The target was human serine/threonine-protein phosphatase CPPED1.

Its sequence: MSAAEAGGVFHRARGRTLAAFPAEKESEWKGPFYFILGADPQFGLIKAWSTGDCDNGGDEWEQEIRLTEQAVQAINKLNPKPKFFVLCGDLIHAMPGKPWRTEQTEDLKRVLRAVDRAIPLVLVSGNHDIGNTPTAETVEEFCRTWGDDYFSFWVGGVLFLVLNSQFYENPSKCPSLKQAQDQWLDEQLSIARQRHCQHAIVFQHIPLFLESIDEDDDYYFNLSKSTRKKLADKFIHAGVKVVFSGHYHRNAGGTYQNLDMVVSSAIGCQLGRDPHGLRVVVVTAEKIVHRYYSLDELSEKGIEDDLMDLIKKK

The starting minibinder: SMKVKIEIRADSPETLEKVIEIVKYIAEILGLKVEITREGDTVRVEIEGVDPYLLRMALSIIVREARELGAKVEFRIEKE

Predicted starting complex, target first:
């Protein structure tokens, strides 16, 4: 992607890869390193939630702007710098075809331009970004706006996979697109097995599960039992260690065999009692350690000493 | 349209009253039609709307909140 197309801070995923991390330079272990995960800035939801008009998007998102600006400022102060900042879906609230979608999009782009140019963005699609029932048209719109909906990249010998999890929720109007992702995913998981990467990590908006692989279907915040089991078994077979998700607007998660499901709470509107926040994820040769911080904690105190020791350890 | 029927049981009248408040609140902020009946230790909720994902979201929130309060919850989704 050319610098003109990137618009400065954005390195849009294209060709199922991310140019910010050329594979030939990232295939060998170069950790420890860390990255920042946020989820659900969802410009518009706070107003829509408070006024009972969740279907049409909110006509105001000033609070989400301030919260996301706080998040960006906190990230920019971090030293050493994180390897990247991932937003784990629901970038804006207004779904395709709904009012205020363009304005929410442009405001989020403006806020994200303030991210330190040395910190690449990784953007994950959520159900509000591509619709609950995606079509070829809604997926194409997302890709024009933010970059590919699914792709992979390497950082320091670690394979990262970004998935469009809405294809696992409702592929009914785009079955060929789901099939293309399934085939691509099988290829990527085969690469993970063959190369014996240091770790493999998945980002997707919809969690596999919230507490346990065996929990009841939730019909909104998790994937169906048959779907999540199939995906989890594929991930485990390939050596994927953790899946990071948003969508729930609450911290949650659990472990199935040696796969962790980590659900991170929101930058924007909360549906539980967690503070607005970000997740710090530290990758060492042996393990992946993560912790959720409120925006206030991260801004005022930075990363706690035990995590910082892991980041700086040689 | 779709209809969701939820049956909530709890030992405590206080828990059932909190569940009723949650159901009313969620239905109101999501703009959904709701009917609530109570018989002894059981609250039955019927929620109806045309947007299946808005109904699914309401279902998920109500079930989670009721269970966090200690209630036993069963539900079914009906299509028309």
């Amino acid at each position: 992607m050319s610098a003109a197309e990137a618009g400065g801070v954005f390195h849009r995923a294209r060709g199922r890869t991310l140019a910010a991390f050329p594979a030939e330079k990232e295939s060998e272990w170069k950790g420890p390193f860390y990255f920042i995960l946020g989820a659900d800035p969802q410009f518009g939801l706070i107003k829509a939630w408070s006024t009972g008009d969740c279907d049409n998007g909110g006509d105001e998102w000033e609070q989400e702007i301030r919260l996301t600006e706080q998040a960006v400022q906190a990230i920019n102060k971090l030293n050493p710098k994180p390897k990247f900042f991932v937003l784990c879906g629901d970038l804006i609230h207004a779904m395709p075809g709904k009012p205020w979608r363009t304005e929410q999009t442009e405001d989020l782009k403006r806020v994200l331009r303030a991210v330190d140019r040395a910190i690449p963005l990784v953007l994950v699609s959520g159900n509000h970004d591509i619709g609950n029932t995606p079509t070829a048209e809604t997926v194409e719109e997302f890709c024009r706006t933010w970059g590919d909906d699914y792709f992979s990249f390497w950082v320091g010998g670690v394979l990262f996979l970004v998935l469009n999890s809405q294809f696992y929720e409702n592929p009914s109007k785009c079955p060929s697109l789901k099939q293309a992702q399934d085939q691509w995913l099988d290829e990527q998981l085969s690469i993970a097995r063959q190369r014996h990467c240091q770790h493999a990590i998945v980002f997707q908006h919809i969690p596999l599960f919230l507490e346990s692989i065996d929990e009841d279907d939730d019909y909104y915040f998790n994937l169906s039992k048959s779907t999540r089991k199939k995906l989890a078994d594929k991930f485990i077979h390939a050596g994927v260690k953790v899946v990071f998700s948003g969508h729930y607007h609450r911290n949650a998660g659990g472990t199935y065999q040696n796969l962790d499901m980590v659900v991170s709470s929101a930058i924007g509107c909360q549906l539980g009692r967690d503070p607005h926040g970000l997740r710090v994820v530290v990758v060492t040769a042996e393990k992946i350690v993560h912790r959720y911080y409120s925006l206030d904690e991260l801004s005022e105190k930075g990363i706690e000493d035990d995590l910082m020791d892991l980041i700086k350890k040689k | 349209s779709m209809k969701v029927k939820i049956e909530i049981r709890a030992d405590s009248p206080e828990t059932l009253e909190k569940v009723i408040e949650i159901v009313k609140y969620i239905a109101e902020i999501l703009g959904l039609k709701v009917e609530i009946t109570r018989e002894g230790d059981t609250v039955r909720v019927e929620i109806e709307g045309v947007d299946p994902y808005l109904l699914r979201m309401a279902l998920s929130i109500i079930v989670r909140e009721a269970r966090e309060l200690g209630a036993k919850v069963e539900f079914r989704i009906e299509k028309e």

Every structure and outcome here came from a computer prediction, and none was measured at the bench.

We begin with P52R, which was predicted to boost binding greatly. At the start of the binder's second helix, neither proline nor arginine kept contact with the target, so the effect was presumably indirect. The binder shifted: its Tyr25 hydrogen-bonded to the backbone of target Gly272, its Leu30 moved from target Cys54 to Trp49, and its Tyr53 left target Glu169. This variant became the parent, the design to beat.

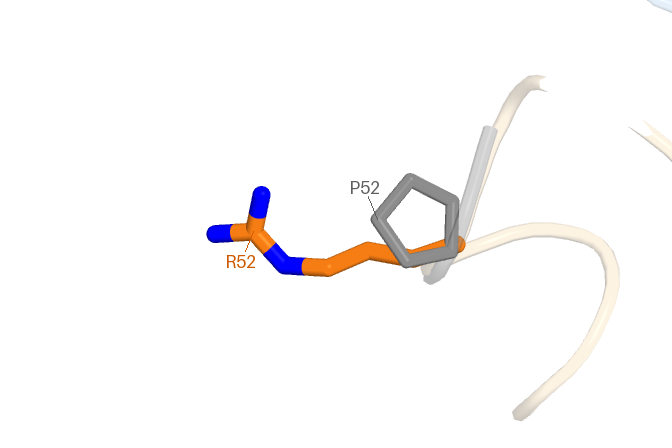
P52R, with the old binder overlaid on the new pose, the old side chain gray and the new orange; target residues, otherwise blue, are too distant to appear. Each close-up shows one of several predicted models, with close polar atoms joined by dashes; the text follows the consensus of the predictions, so the two can differ.

Y25E+R52P+R64Q scored far below that parent. The binder moved again, and its Glu25, on the first helix, lost the hold on target Gly272. On the second helix, Arg64 had formed salt bridges with target Glu215 and Asp218, whereas neutral Gln64 hydrogen-bonded to Tyr248 and Arg250. Losing that charge pairing may have mattered, but so may either accompanying swap.

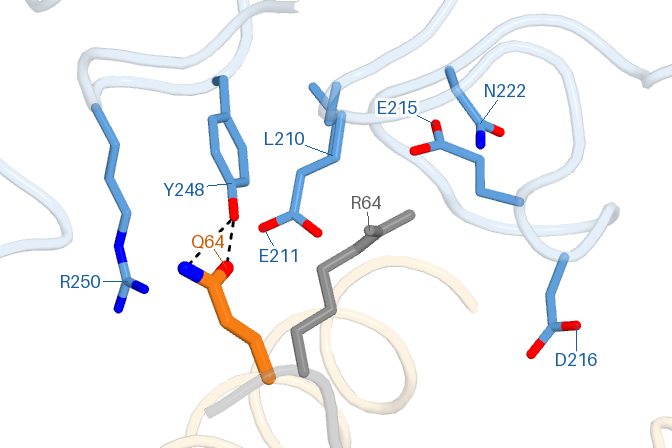
R64Q amid target Leu210, Glu211, Glu215, Asp216, Asn222, Tyr248 and Arg250.

With G49N, on the binder's third strand, predicted affinity hardly moved. Glycine had no lasting partner, and asparagine only grazed target Gly52, suggesting a peripheral position. The parent stayed.

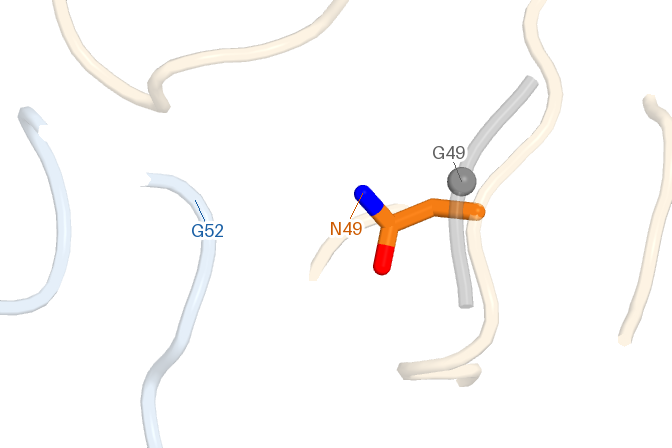
G49N beside target Gly52.

Y53E, on the second helix, was expected to hurt badly. The binder's Tyr53 had rested against target Asn132 and Tyr220, and with a charged glutamate replacing that ring, the binder could not be placed reliably. That left no trustworthy new contacts to explain the drop.

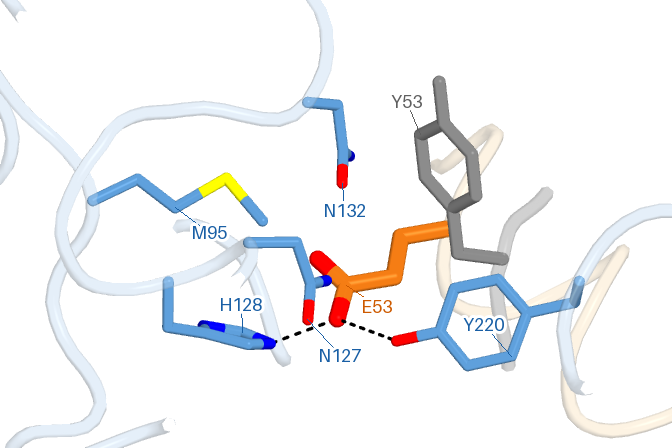
Y53E with target Met95, Asn127, His128, Asn132 and Tyr220.

A turn further along, R56W scored slightly above the parent and was carried forward. Arginine had lain against target Tyr219, while tryptophan merely brushed Tyr220. The binder's Ser60 settled against target Asp218, and its Met57 left target Trp49. These small exchanges offered no clear reason for the gain.

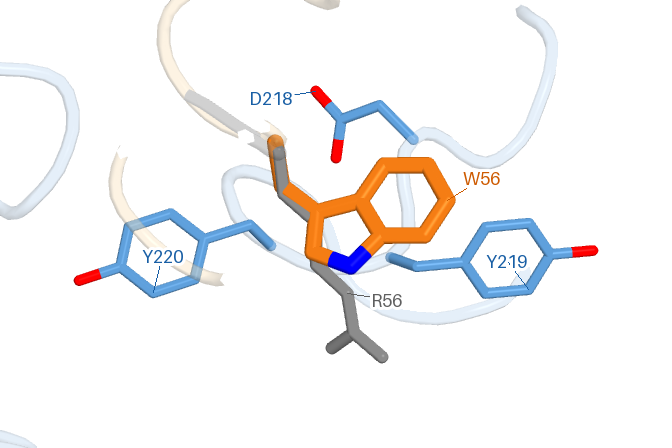
R56W near target Asp218, Tyr219 and Tyr220.

Next came Y25Q, for which predicted affinity was much lower. The binder's Tyr25 had leaned on target Gly272 and Arg273 while hydrogen-bonding to the Gly272 backbone. With glutamine, no dependable binding arrangement emerged. Perhaps a flexible, neutral side chain offered too little to secure the first helix here.

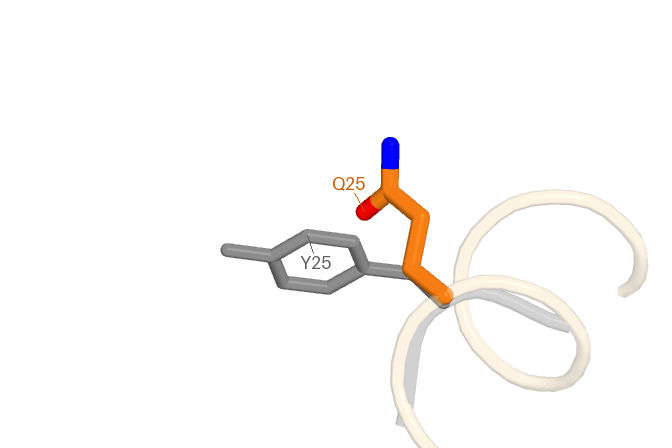
Y25Q, with the old binder overlaid on the new pose and no target residue near enough to draw.

Y53E+I61L scored level with the parent and was not kept. This time the binder's Glu53 hydrogen-bonded to target His128, Asn132 and Tyr220, plausibly making up for the missing ring. In the middle of the second helix, Leu61 preserved isoleucine's hydrophobic contacts with target Phe221 and Leu271, while trading Arg250 for Tyr248.

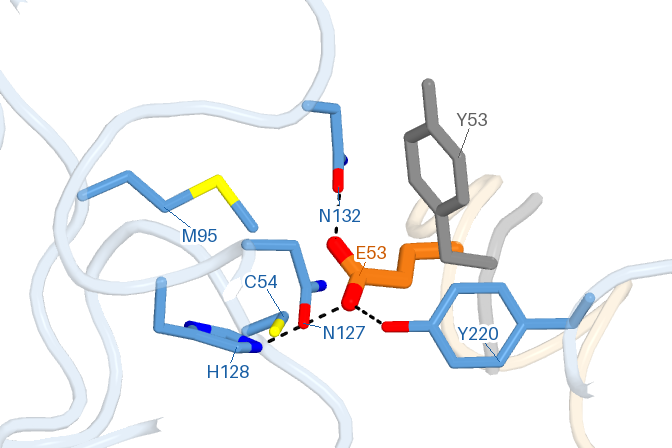
Y53E among target Cys54, Met95, Asn127, His128, Asn132 and Tyr220.

V63I was expected neither to help nor to hurt. Valine and isoleucine both stayed out of steady contact at this second-helix position, so the extra carbon apparently had little to offer the interface. Valine remained.

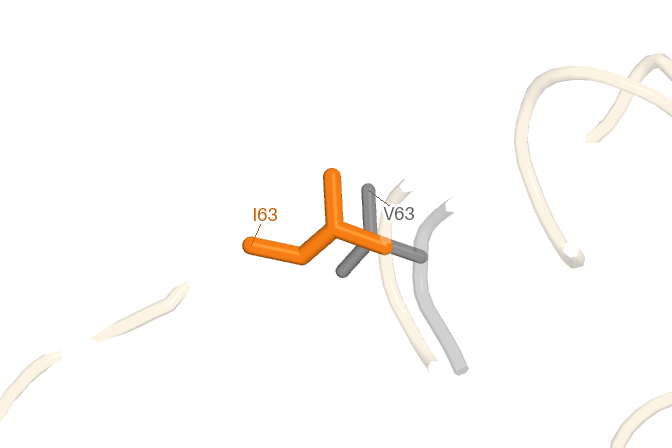
V63I, with no target residue within drawing range.

Then Y53E returned alone, and predicted affinity was essentially unchanged, leaving the parent in place. Like tyrosine, glutamate lay against target Tyr220, and it now hydrogen-bonded to Asn132. Recall that this same swap had earlier scored far below its parent. The only sequence difference was the binder's Trp56 in place of Arg56, so tolerance for Glu53 seemed to depend on its surroundings, although the contacts did not reveal why.

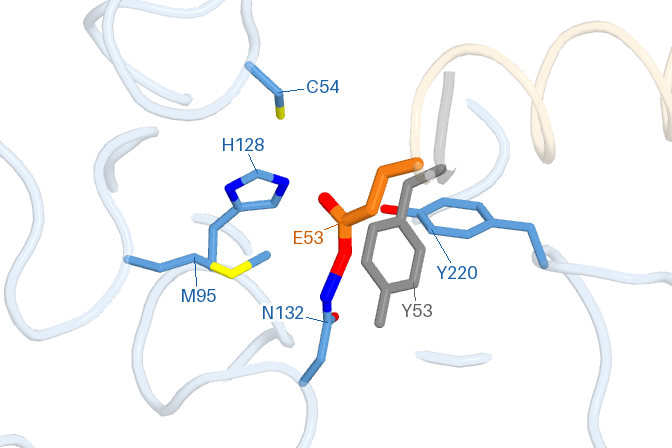
Y53E alongside target Cys54, Met95, His128, Asn132 and Tyr220.

Y25E+Y53E+W56R was predicted to boost binding slightly and became the parent. The binder's Glu25 exchanged tyrosine's packing and backbone hydrogen bond for a salt bridge to target Arg273, something glutamine could not have supplied. Its Glu53 hydrogen-bonded to target His128 and Tyr220, its Arg56 only skimmed target Tyr219 and Tyr220, and its Met57 gained contact with target Trp49 and Leu271.

No single swap could claim the small gain. But notice that only Y25E separated this design from the first, poorly scoring Y53E variant. In that background, the salt bridge may have steadied the binder.

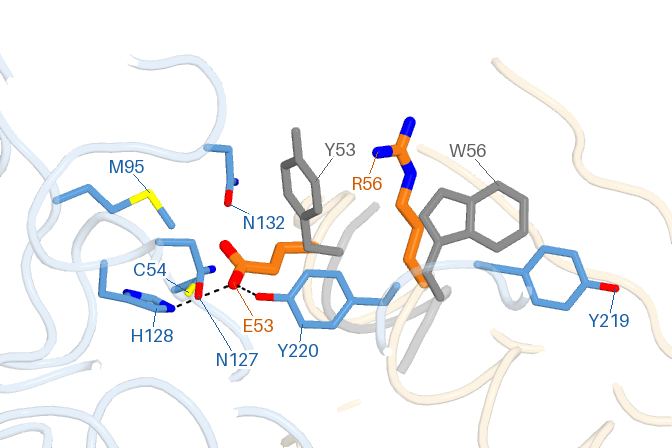
Y53E+W56R with target Cys54, Met95, Asn127, His128, Asn132, Tyr219 and Tyr220.

E53W made little difference to predicted binding, so glutamate stayed. Tryptophan gave up the hydrogen bonds to target His128 and Tyr220 and rested against Asn132 and Tyr220, much as tyrosine had. This patch, both polar and aromatic, apparently accepted either kind of partner.

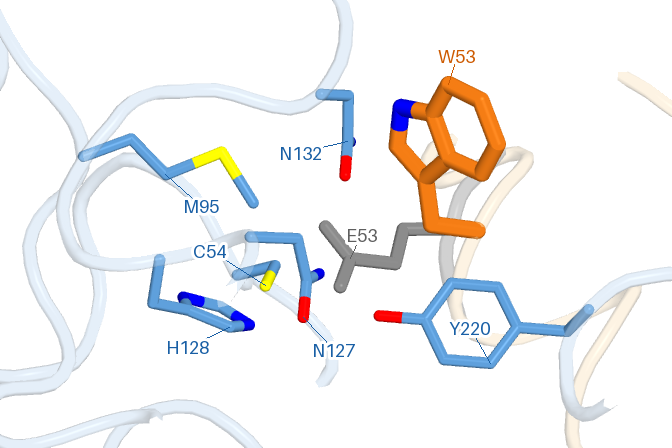
E53W facing target Cys54, Met95, Asn127, His128, Asn132 and Tyr220.

V50R+R52P+I61L was predicted to diminish binding slightly. Binder positions 50, in a loop, and 52 had no stable target partners before or after. Its Leu61 retained target Phe221 and Leu271 and added Tyr248, so the contacts left the decline unexplained. With so mild a loss, Pro52 evidently did not carry a heavy penalty in every setting.

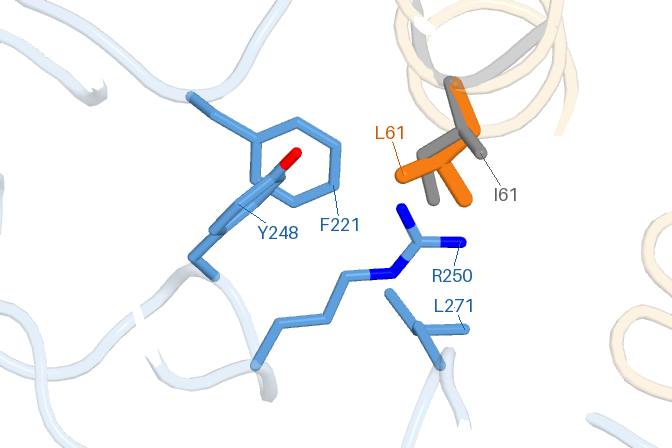
I61L among target Phe221, Tyr248, Arg250 and Leu271.

R52P+E53F+M57L scored far below the parent, and its placement on the target was uncertain. The binder's Met57 had nestled among target Trp49, Tyr220, Phe221 and Leu271, where branched leucine might fit less well than flexible methionine. Phenylalanine could not reproduce glutamate's hydrogen bonds, although other aromatic side chains had been tolerated there. With proline also restored, the cause could not be assigned.

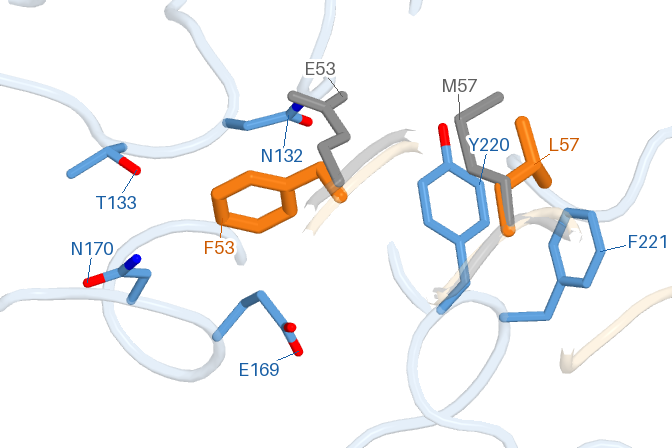
E53F+M57L, with the old binder overlaid on the new pose, and target Asn132, Thr133, Glu169, Asn170, Tyr220 and Phe221.

E21Q, on the first helix, scored about even with the parent and was not adopted. Glutamate's salt bridge to target Arg273 gave way to a glancing touch from glutamine. The binder's Glu25 was still available to pair with that arginine, which may explain why the loss mattered so little.

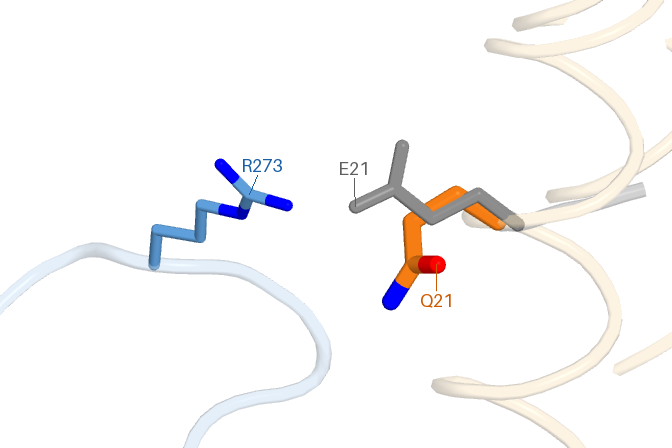
E21Q beside target Arg273.

The best design overall therefore carried Y25E+P52R+Y53E, with a confidently modelled interface and far higher predicted affinity than the start.

Its sequence: SMKVKIEIRADSPETLEKVIEIVKEIAEILGLKVEITREGDTVRVEIEGVDRELLRMALSIIVREARELGAKVEFRIEKE

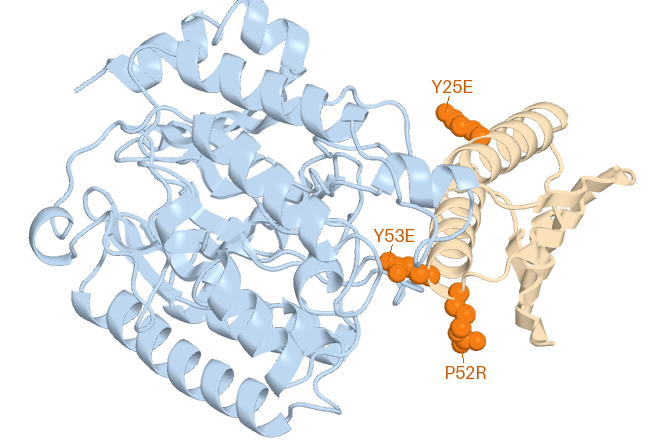
The whole final complex, with the target pale blue, the binder pale orange and the side chains changed by Y25E+P52R+Y53E as orange spheres.

So what did this target want? The predictions favored a hydrophobic centre, with binder Ile29, Leu30, Leu54, Met57 and Ile61 covering the surface formed by target Trp49, Tyr220, Phe221 and Leu271. Beside it, binder Leu59 and Phe75 met target Tyr219. Polar contacts surrounded that centre: binder Gly31 bonded backbone to backbone with target Trp49, binder Ser60 hydrogen-bonded to target Asp218, binder Arg64 paired with target Glu215 and Asp218, and binder Glu65 paired with target Arg250. None of these positions was swapped alone, so their importance was inferred from the structure.

The clearest predicted preference was for arginine over proline at binder position 52, despite its lack of contacts. Position 25 was best served by tyrosine or, in a suitable pose, a glutamate reaching target Arg273. Position 53 accepted tyrosine, tryptophan or a hydrogen-bonding glutamate against target Tyr220, depending on the background. The predictions argued against glutamine at 25, against Glu53 alongside both Tyr25 and Arg56, and against combinations that restored Pro52 while replacing Met57 or Arg64.